The target is a WG repeat-containing protein from Bacteroidota. The site lay across strands carrying hydrophobic side chains, flanked by loops with many polar and charged residues. The binder was an antibody Fv.

Target sequence: MKKFLLLLFAFLLSTESKSQDNEIWFVKCDSLDLNNCGYFDSNGNMKIPYGKYFICFTDTFRTFAIVLKSGEGFIGIDKQENKLFEIYPFDNGPDYISDGTFRIIENNKMGIADTSGKILIKPIYDFTYGFENGIAIVNIGGHSERSDPTDPNCEYYTWAGGYWGIIDRQGNILLELKYNYFWNSSANKFEFINENEAYEIVEGRIIRTK

Starting Fv: VH: DVQLQESGPSLVKPSQTLSLTCSVTGDSVTSSLWSWIRKFPGNRLEYMGYVEYEGDTYYNPSLKSRISITRDTSKNQYYLDLNSVTTEDTATYYCANLVRGYWGQGTLVTVSA VL: DIVLTQSPATLSVTPGNSVSLSCRASQSYSILVHWYQQKSHESPRLLIKFTTQLHSGIPSRFSGSGSGTDFTLSINSVETEDFGMYFCQQILEKLLTFGGGTKLEIK

In silico complex, binder last:
Amino acid sequence: MKKFLLLLFAFLLSTESKSQDNEIWFVKCDSLDLNNCGYFDSNGNMKIPYGKYFICFTDTFRTFAIVLKSGEGFIGIDKQENKLFEIYPFDNGPDYISDGTFRIIENNKMGIADTSGKILIKPIYDFTYGFENGIAIVNIGGHSERSDPTDPNCEYYTWAGGYWGIIDRQGNILLELKYNYFWNSSANKFEFINENEAYEIVEGRIIRTK
Amino acid sequence: DVQLQESGPSLVKPSQTLSLTCSVTGDSVTSSLWSWIRKFPGNRLEYMGYVEYEGDTYYNPSLKSRISITRDTSKNQYYLDLNSVTTEDTATYYCANLVRGYWGQGTLVTVSA
Amino acid sequence: DIVLTQSPATLSVTPGNSVSLSCRASQSYSILVHWYQQKSHESPRLLIKFTTQLHSGIPSRFSGSGSGTDFTLSINSVETEDFGMYFCQQILEKLLTFGGGTKLEIK
């Protein structure tokens, strides 16, 4: 009797939690101001009111949504409006999806999340490229600077310093962060190099060249 | 039709607290992010801080612990308190809703002995 | 903190000519900016939101452009009512910083 009641109670709690997690909300925008949007459930009930966020980027709010929150940048939120992560800003918007993932930031460090809102790579790198063919190029210790720091009107940026390596989608190090990463004009390709070794990436594979 | 109106003293003595009220009509102070901004002589704008829909606040670090932004939801007003003012705090003060693009008309506050 | 540098500080123009006002951010990653106009004895008026979007009721001679950290407000065929101060503002970090402003004046 007592064990059966506990199992039934646990089942009811689990069902309610899954129902909340599986509920889908849809973006709806004010007909007089198409930038003024909120989220509504399938019955038309308002879940996130118009104008609470500057922009609602996610059309179908399944597990998380990307929004522009005034003064907080591009953020991922859950259905309780808890901040999950900040999305790396790129090209005047939130980062693009690459290989089913996008870049996130925390405390000036970069990581990577997937399209379900799961953090695959915690924000521990100073820079990361997005995943391509199951791998990502990462840096620790570097910084971005204008290409000509003596020209206040220079609009180009370069990465300076630090060490480059490669990781997989689980965060395992495939190439240790101890290389320079640069354009080799004679080979017409990018390569990882230090005093003893050189590597390149070919269709997601790491190839030793020195 | 959202309207914001600043009110308060136009003259404050050094070391006193500058206190301003923003009266909001056409929207609720609990529905969005509500800001204070000031314009110094010489046309420089400084963002001072906000109170947002949950009642949480953010303050410009340059104002340190001198600033307080509060609200009264029953009066549909929000407030600026700036402690220990100096002549450097002489400015036109604005309340604003930056999400929707609404500004009050501004009120000049002079800090002078 | 993000620093916004506006240039030029003052721009003199004959009505009917076109102008471009610059706003540049100090950090290396992409941002979004708003542009405001402020005439003497008036409150700031939102012109352009999210870098490129013309705010409701603003004349189409105003436009915003740019990407990354470099942004431009363009005024095609300046009218006498356009003279005044112009400010950019970044909207990504909690400290919603304004640029130092550009004064647009009649030549």
């Amino acid at each position: 009797m007592k064990k059966f009641l506990l199992l039934l109670f646990a089942f009811l709690l689990s069902t309610e939690s899954k129902s909340q997690d599986n509920e889908i909300w849809f973006v709806k925008c004010d007909s007089l101001d198409l930038n003024n949007c909120g989220y509504f459930d399938s019955n038309g009930n308002m879940k996130i009111p118009y104008g609470k966020y500057f922009i609602c980027f996610t059309d179908t709010f399944r597990t998380f949504a990307i929004v522009l929150k005034s003064g907080e940048g591009f953020i991922g939120i859950d259905k309780q409006e808890n901040k999950l992560f900040e999305i790396y800003p790129f090209d005047n918007g939130p980062d693009y999806i690459s290989d089913g993932t996008f870049r996130i930031i925390e405390n000036n460090k970069m990581g990577i999340a997937d399209t379900s809102g799961k953090i695959l790579i915690k924000p521990i790198y100073d820079f990361t490229y997005g995943f391509e063919n199951g791998i990502a190029i990462v840096n620790i210790g570097g910084h971005s600077e204008r290409s000509d720091p003596t020209d206040p009107n220079c609009e180009y940026y370069t990465w300076a310093g630090g060490y480059w390596g490669i990781i997989d989608r689980q965060g395992n190090i495939l190439l240790e962060l101890k290389y320079n990463y640069f354009w080799n004009s004679s080979a017409n390709k990018f390569e990882f190099i230090n005093e003893n070794e050189a590597y390149e990436i070919v269709e997601g594979r790491i190839i030793r060249t020195k | 039709d959202v309207q914001l109106q600043e009110s308060g003293p136009s003259l404050v003595k050094p070391s006193q607290t500058l206190s301003l009220t923003c009266s909001v009509t056409g929207d609720s102070v609990t529905s969005s992010l509500w800001s204070w901004i000031r314009k110094f002589p010489g046309n420089r704008l400084e963002y001072m801080g906000y109170v947002e829909y949950e009642g949480d606040t953010y303050y410009n670090p340059s104002l340190k612990s001198r600033i307080s932004i509060t609200r009264d939801t029953s009066k549909n007003q929000y407030y600026l308190d700036l402690n220990s003012v100096t002549t450097e705090d002489t400015a036109t003060y604005y309340c604003a809703n930056l999400v929707r693009g609404y500004w009050g008309q501004g009120t000049l506050v002079t800090v002078s002995a | 903190d993000i620093v916004l540098t506006q240039s030029p500080a003052t721009l003199s123009v004959t009505p009917g000519n076109s102008v471009s006002l610059s706003c540049r951010a100090s950090q290396s990653y992409s941002i979004l900016v708003h542009w405001y106009q402020q005439k003497s004895h008036e409150s700031p008026r939102l012109l352009i939101k999210f870098t490129t979007q013309l705010h409701s009721g603003i004349p189409s001679r105003f436009s915003g452009s740019g990407s990354g950290t470099d942004f431009t407000l363009s005024i095609n065929s300046v009218e006498t009512e356009d003279f005044g101060m112009y400010f950019c503002q970044q909207i990504l970090e909690k400290l919603l910083t304004f640029g130092g402003g550009t004064k647009l004046e009649i030549k």

Every structure and outcome here was computed, and no affinity was measured. Heavy- and light-chain residues carry the prefixes H: and L:, target residues have none, and numbering is sequential along each chain. At the start, L:F50 lay against F54, I55 and L68, while CDR-L3 followed the backbone of G71 to G73. Each mutant was compared with the baseline, the best design up to that point.

H:V99Y replaced a CDR-H3 valine that rested on F54. Predicted affinity fell. The mutant could not be placed reliably on the target, so crowding by the larger ring was only a possible explanation.

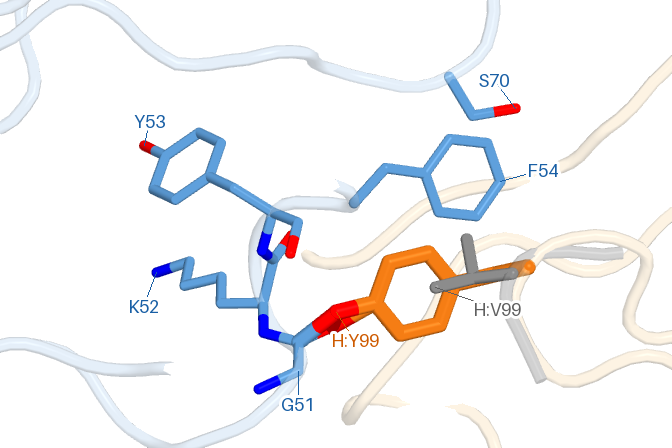
H:V99Y near target F54 and S70, with the old side chain gray, the new one orange and target residues blue. The close-ups each come from a single predicted structure, whose polar contacts are dashed; only those that persist from model to model count as bonds in the text.

H:V99Q exchanged the same contact with F54 for a polar amide. This mutant underperformed in silico. Its binding mode was also uncertain, and losing a compact hydrophobic side chain may have hurt in both cases.

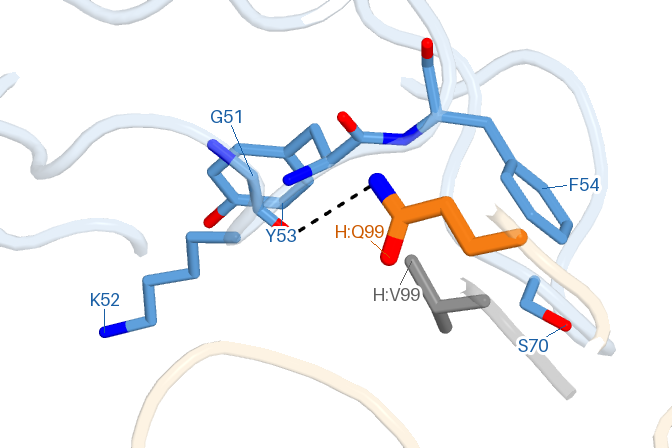
H:V99Q with target G51, Y53 and F54.

H:V99Q was then combined with L:K94N and L:L96F. In CDR-L3, L:K94 had touched E72 and made a backbone hydrogen bond with G71, while L:L96 only grazed S70 and G71. Predicted affinity rose, and this became the baseline. H:Q99 lay against G51 and F54 and hydrogen-bonded to the Y53 backbone, L:N94 touched G71, and L:F96 reached F54 and S70. Salt bridges appeared from H:E54 to K52 and H:R100 to D30, although CDR-L3 lost backbone bonds. The glutamine apparently needed one or both light-chain changes, whose contributions were not separated.

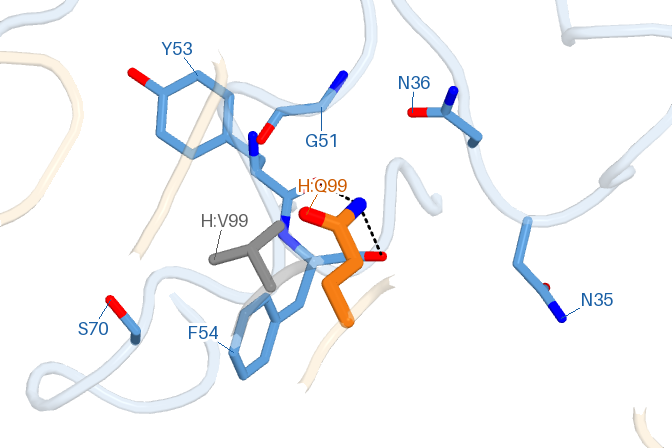
H:V99Q among target G51, Y53, F54 and S70.

H:R100Q removed a CDR-H3 arginine that formed salt bridges with D30 and D33. Predicted affinity decreased sharply. No dependable model of the complex emerged, but a neutral amide was plausibly a poor substitute for positive charge beside these aspartates.

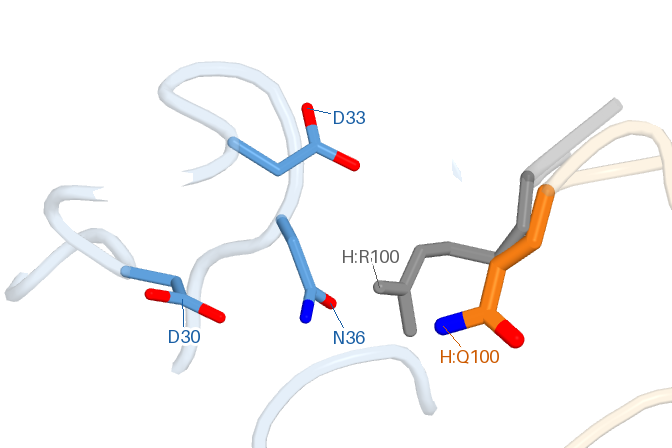
H:R100Q beside target D30, D33 and N36.

The next mutant carried H:L33A, L:T51R and L:F96V. H:L33 and L:F96 had both contacted F54, the latter also S70, and L:T51 had brushed N92. It was expected to be a much weaker binder. Its placement was unresolved. Shrinking two neighbors of F54 may have uncovered that ring, though the added arginine could also have interfered.

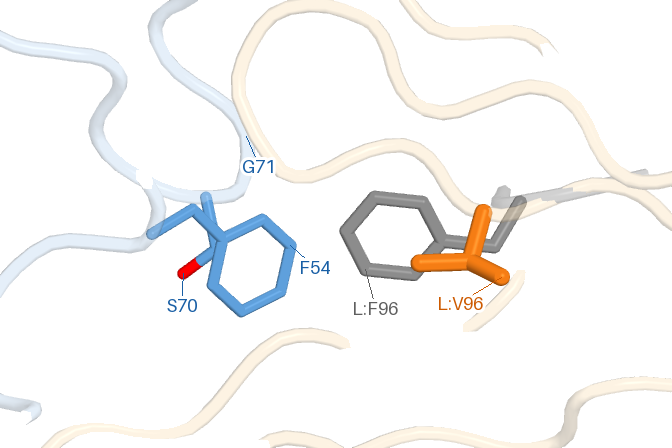
L:F96V laid onto the earlier design's pose, with target F54, S70 and G71.

L:E93K reversed the charge of a CDR-L3 glutamate that sat near the similarly negative E86. Predicted affinity increased greatly, and the mutation was kept. The lysine formed a salt bridge with E86 and lay along E72 and G73, so it probably turned repulsion into attraction. Elsewhere, L:R24 paired with E155 and H:R100 lost its bridge to D30.

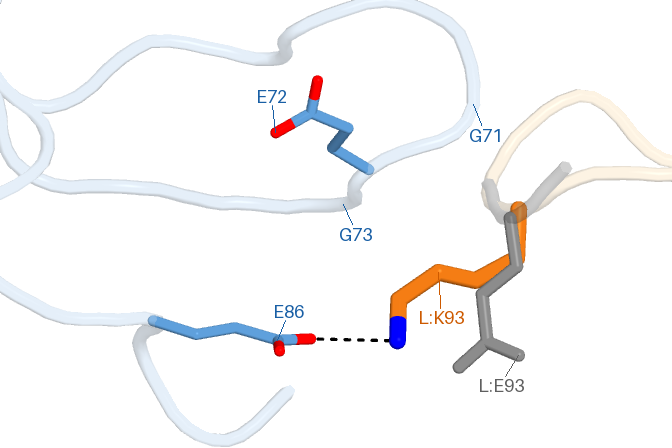
L:E93K with target E72, G73 and E86.

H:S32G and H:L98I altered a CDR-H1 serine at the fringe of G51 and a CDR-H3 leucine with no lasting hold on the target. The pair outperformed the baseline in silico and was carried forward. Neither new residue added a contact, but H:Q99 gained a hydrogen bond to the G51 backbone. An indirect adjustment of the loops was a possible cause.

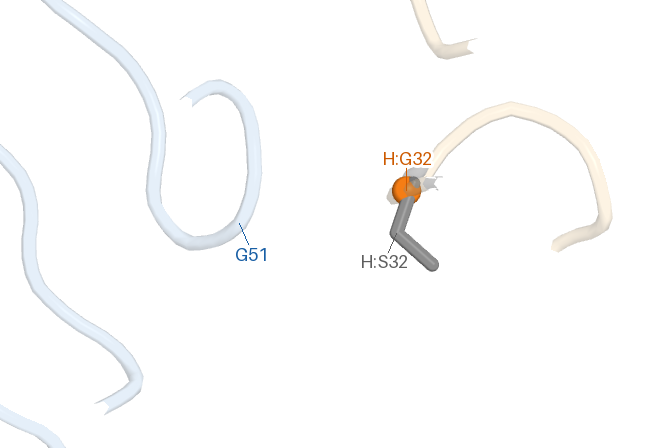
H:S32G next to target G51.

L:I31T changed a CDR-L1 isoleucine that only skimmed D91. Predicted affinity was essentially unchanged, and the baseline stayed. The threonine made no persistent contact, suggesting that the isoleucine had contributed little.

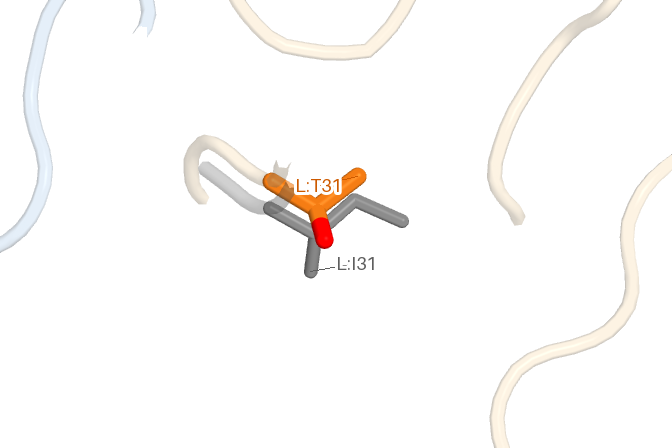
L:I31T, with no target residue near enough to be drawn.

H:Q99M and H:R100N were made together. The glutamine had touched F54 and bonded to the backbones of G51 and Y53, while the arginine had paired with D33 and hydrogen-bonded to N36. The mutant was expected to be a weaker binder. Methionine kept only the F54 contact, and asparagine did not engage the target. The lost hydrogen bonds, the lost charge or both could have been responsible.

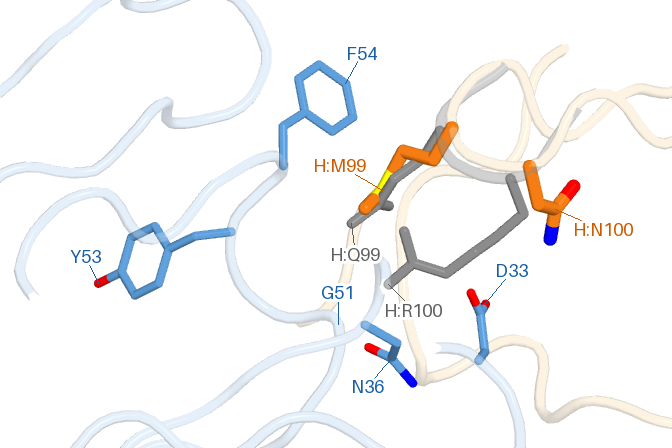
H:Q99M and H:R100N with target D33, N36, G51, Y53 and F54.

H:E54D, H:R100K and L:L95P changed the CDR-H2 glutamate paired with K52, the arginine held by D33 and N36, and a leucine that made no regular contact. Predicted affinity held level, so none was adopted. The aspartate preserved the K52 salt bridge, while neither lysine nor proline settled against the target. H:Y50 gained a hydrogen bond to the S70 backbone.

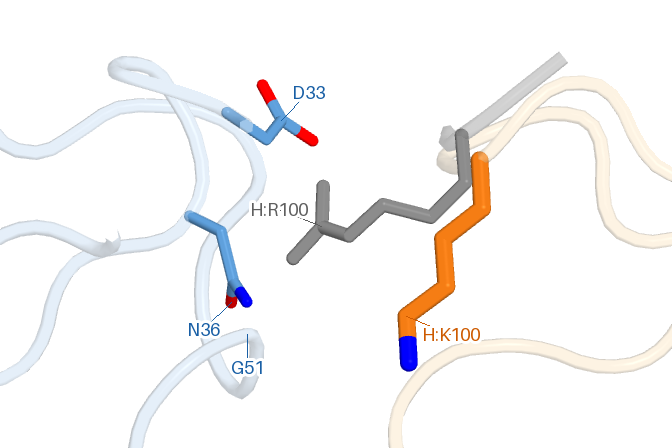
H:R100K near target D33 and N36.

H:E54D and H:R100K were repeated without the proline, again replacing the partners of K52 and of D33 and N36. The mutant matched the baseline in silico, so the proline had made little difference. H:D54 still paired with K52, and H:K100 again lacked a stable partner. Given the results with glutamine and asparagine, positive charge at H:100 seemed more important than the arginine's exact contacts, though lysine was never tried alone.

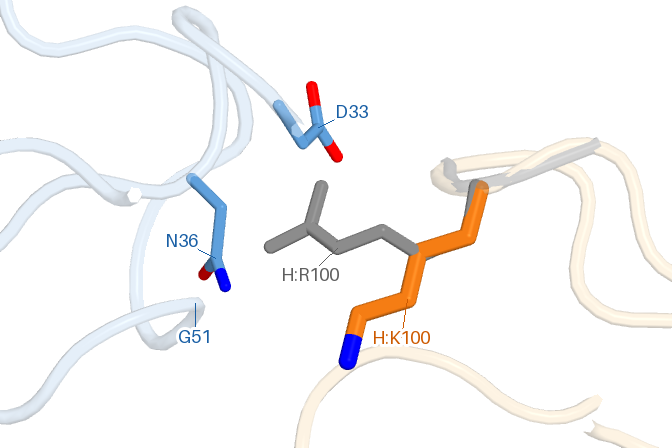
H:R100K with target D33, N36 and G51.

H:Y50W enlarged a tyrosine at the edge of S70 and G71, and H:Q99N shortened the glutamine that reached F54 and the G51 and Y53 backbones. Predicted affinity decreased. Tryptophan remained peripheral, while asparagine touched F54 but made neither hydrogen bond. CDR-L3 also lost contacts with P89 and G71. The shorter amide may have lacked reach, but its effect was not isolated.

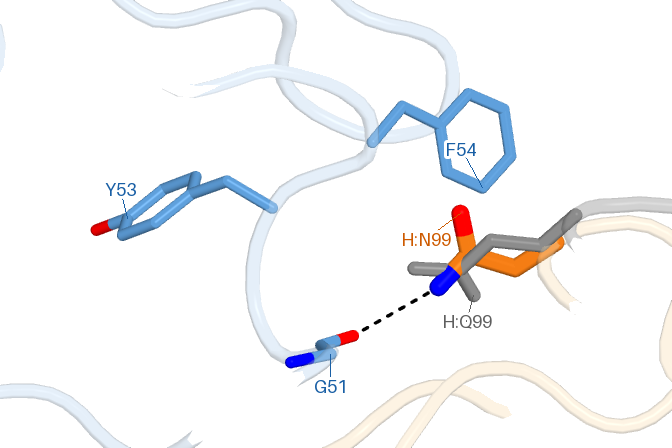
H:Q99N with target G51, Y53 and F54.

L:Y29I, L:F50Y and L:T52I came together. L:Y29 had rested on P89, L:F50 on N35, F54, I55 and L68, and L:T52 had just reached N92. Predicted affinity fell steeply. Neither isoleucine held onto the target, and L:Y50 retained only N35 and I55. A hydroxyl may have suited this hydrophobic patch poorly, and losing the ring on P89 may also have been costly.

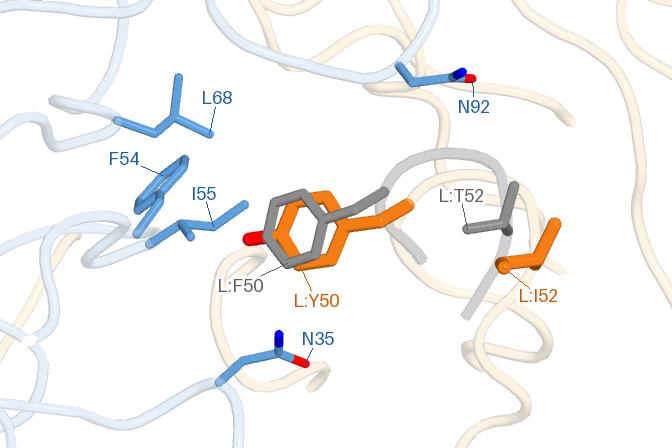
L:F50Y and L:T52I with target N35, F54, I55, L68 and N92.

H:G32N, H:E52D and H:E54D changed two residues in marginal contact with G51 and S70, respectively, and the glutamate paired with K52. Predicted affinity stayed about the same, as did the baseline. H:N32 bonded to the K52 backbone, H:D52 remained marginal and H:D54 kept the salt bridge. L:D70 paired with R146, but L:F96 lost F54, so gains and losses may have balanced.

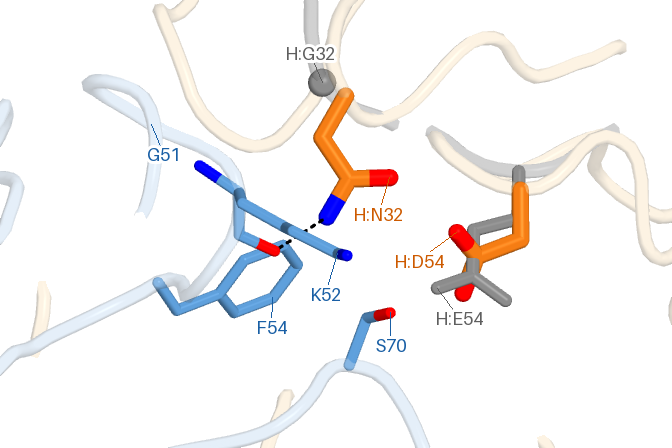
H:G32N and H:E54D near target G51, K52 and F54.

L:L92H replaced a CDR-L3 leucine that nestled against G73, F74 and P89 and shared a backbone hydrogen bond with G73. The mutant underperformed badly in silico. Histidine maintained none of these contacts, and L:S30 lost its hold on F90 and D91. A flat, polar ring probably could not fill this nonpolar spot as leucine had.

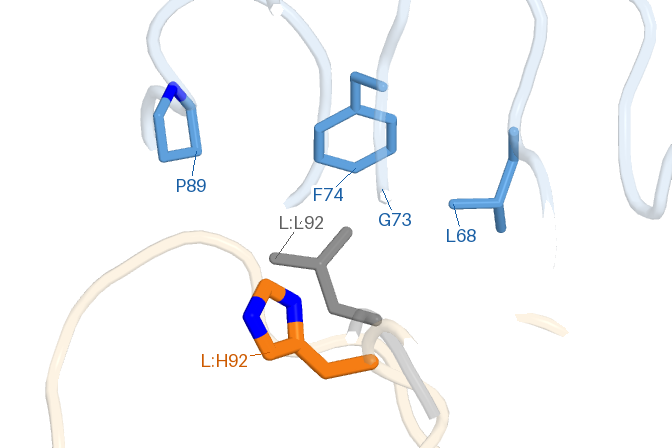
L:L92H with target G73, F74 and P89.

L:T52W put a large ring in place of a CDR-L2 threonine that hardly met N92. Predicted affinity showed no clear change, and the mutation was not kept. The tryptophan found no consistent partner, so its bulk probably lay outside the interface.

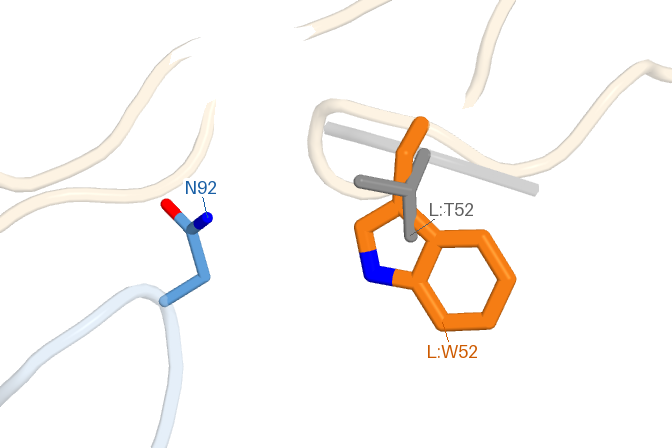
L:T52W beside target N92.

L:L32V shortened a CDR-L1 leucine that lay against F74 and N92. This mutant was expected to be a weaker binder. Valine kept F74 but no longer reached N92. Although L:S30 and L:T51 picked up contacts with N92, they apparently did not replace the leucine's fit.

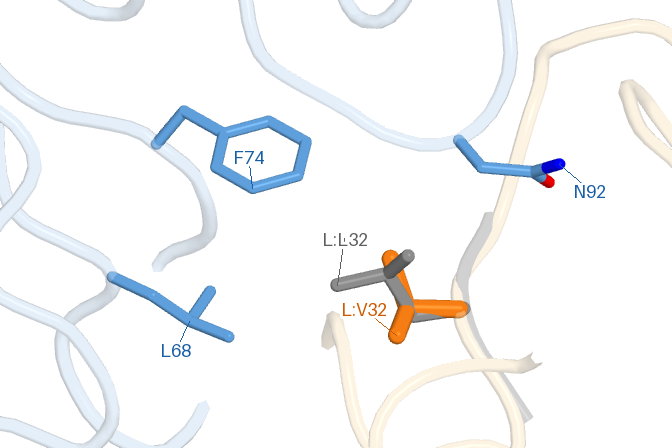
L:L32V with target L68, F74 and N92.

The best design carried H:S32G, H:L98I, H:V99Q, L:E93K, L:K94N and L:L96F. Its interface was modelled with confidence, and its predicted affinity was far above that of the starting Fv.

Final Fv: VH: DVQLQESGPSLVKPSQTLSLTCSVTGDSVTSGLWSWIRKFPGNRLEYMGYVEYEGDTYYNPSLKSRISITRDTSKNQYYLDLNSVTTEDTATYYCANIQRGYWGQGTLVTVSA VL: DIVLTQSPATLSVTPGNSVSLSCRASQSYSILVHWYQQKSHESPRLLIKFTTQLHSGIPSRFSGSGSGTDFTLSINSVETEDFGMYFCQQILKNLFTFGGGTKLEIK

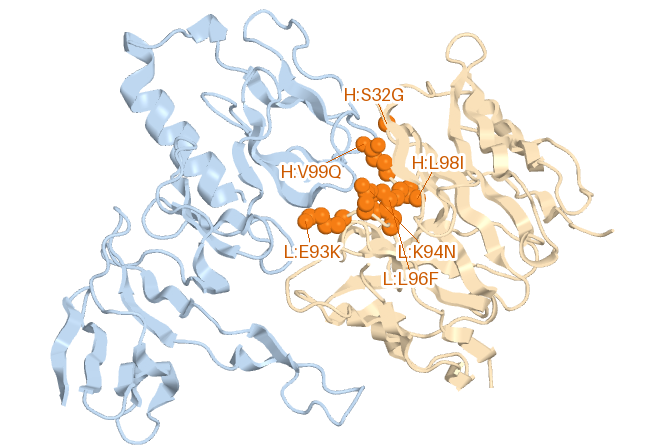
The final complex, with the target pale blue, the binder pale orange and side chains that differ from the start as orange spheres.

The predictions favored nonpolar cover for two target patches. Around F74, leucine suited both L:92 and L:32, whereas histidine at the first and valine at the second lowered predicted affinity. Around F54, they favored keeping L:F50, H:L33 and L:F96, along with L:Y29 on nearby P89, although that evidence came from combined mutations. Glutamine at H:99 reached both F54 and the neighboring backbone, but was favored only in the company of the CDR-L3 changes.

At the rim, the predictions favored complementary charge: lysine at L:93 facing E86, arginine or lysine at H:100 near D33, and either acid at H:54 facing K52. Peripheral L:31 and L:52 tolerated single substitutions without benefit. The changes to avoid were an acid beside E86, a neutral residue at H:100, and smaller or more polar replacements for the leucines and phenylalanines covering the two patches.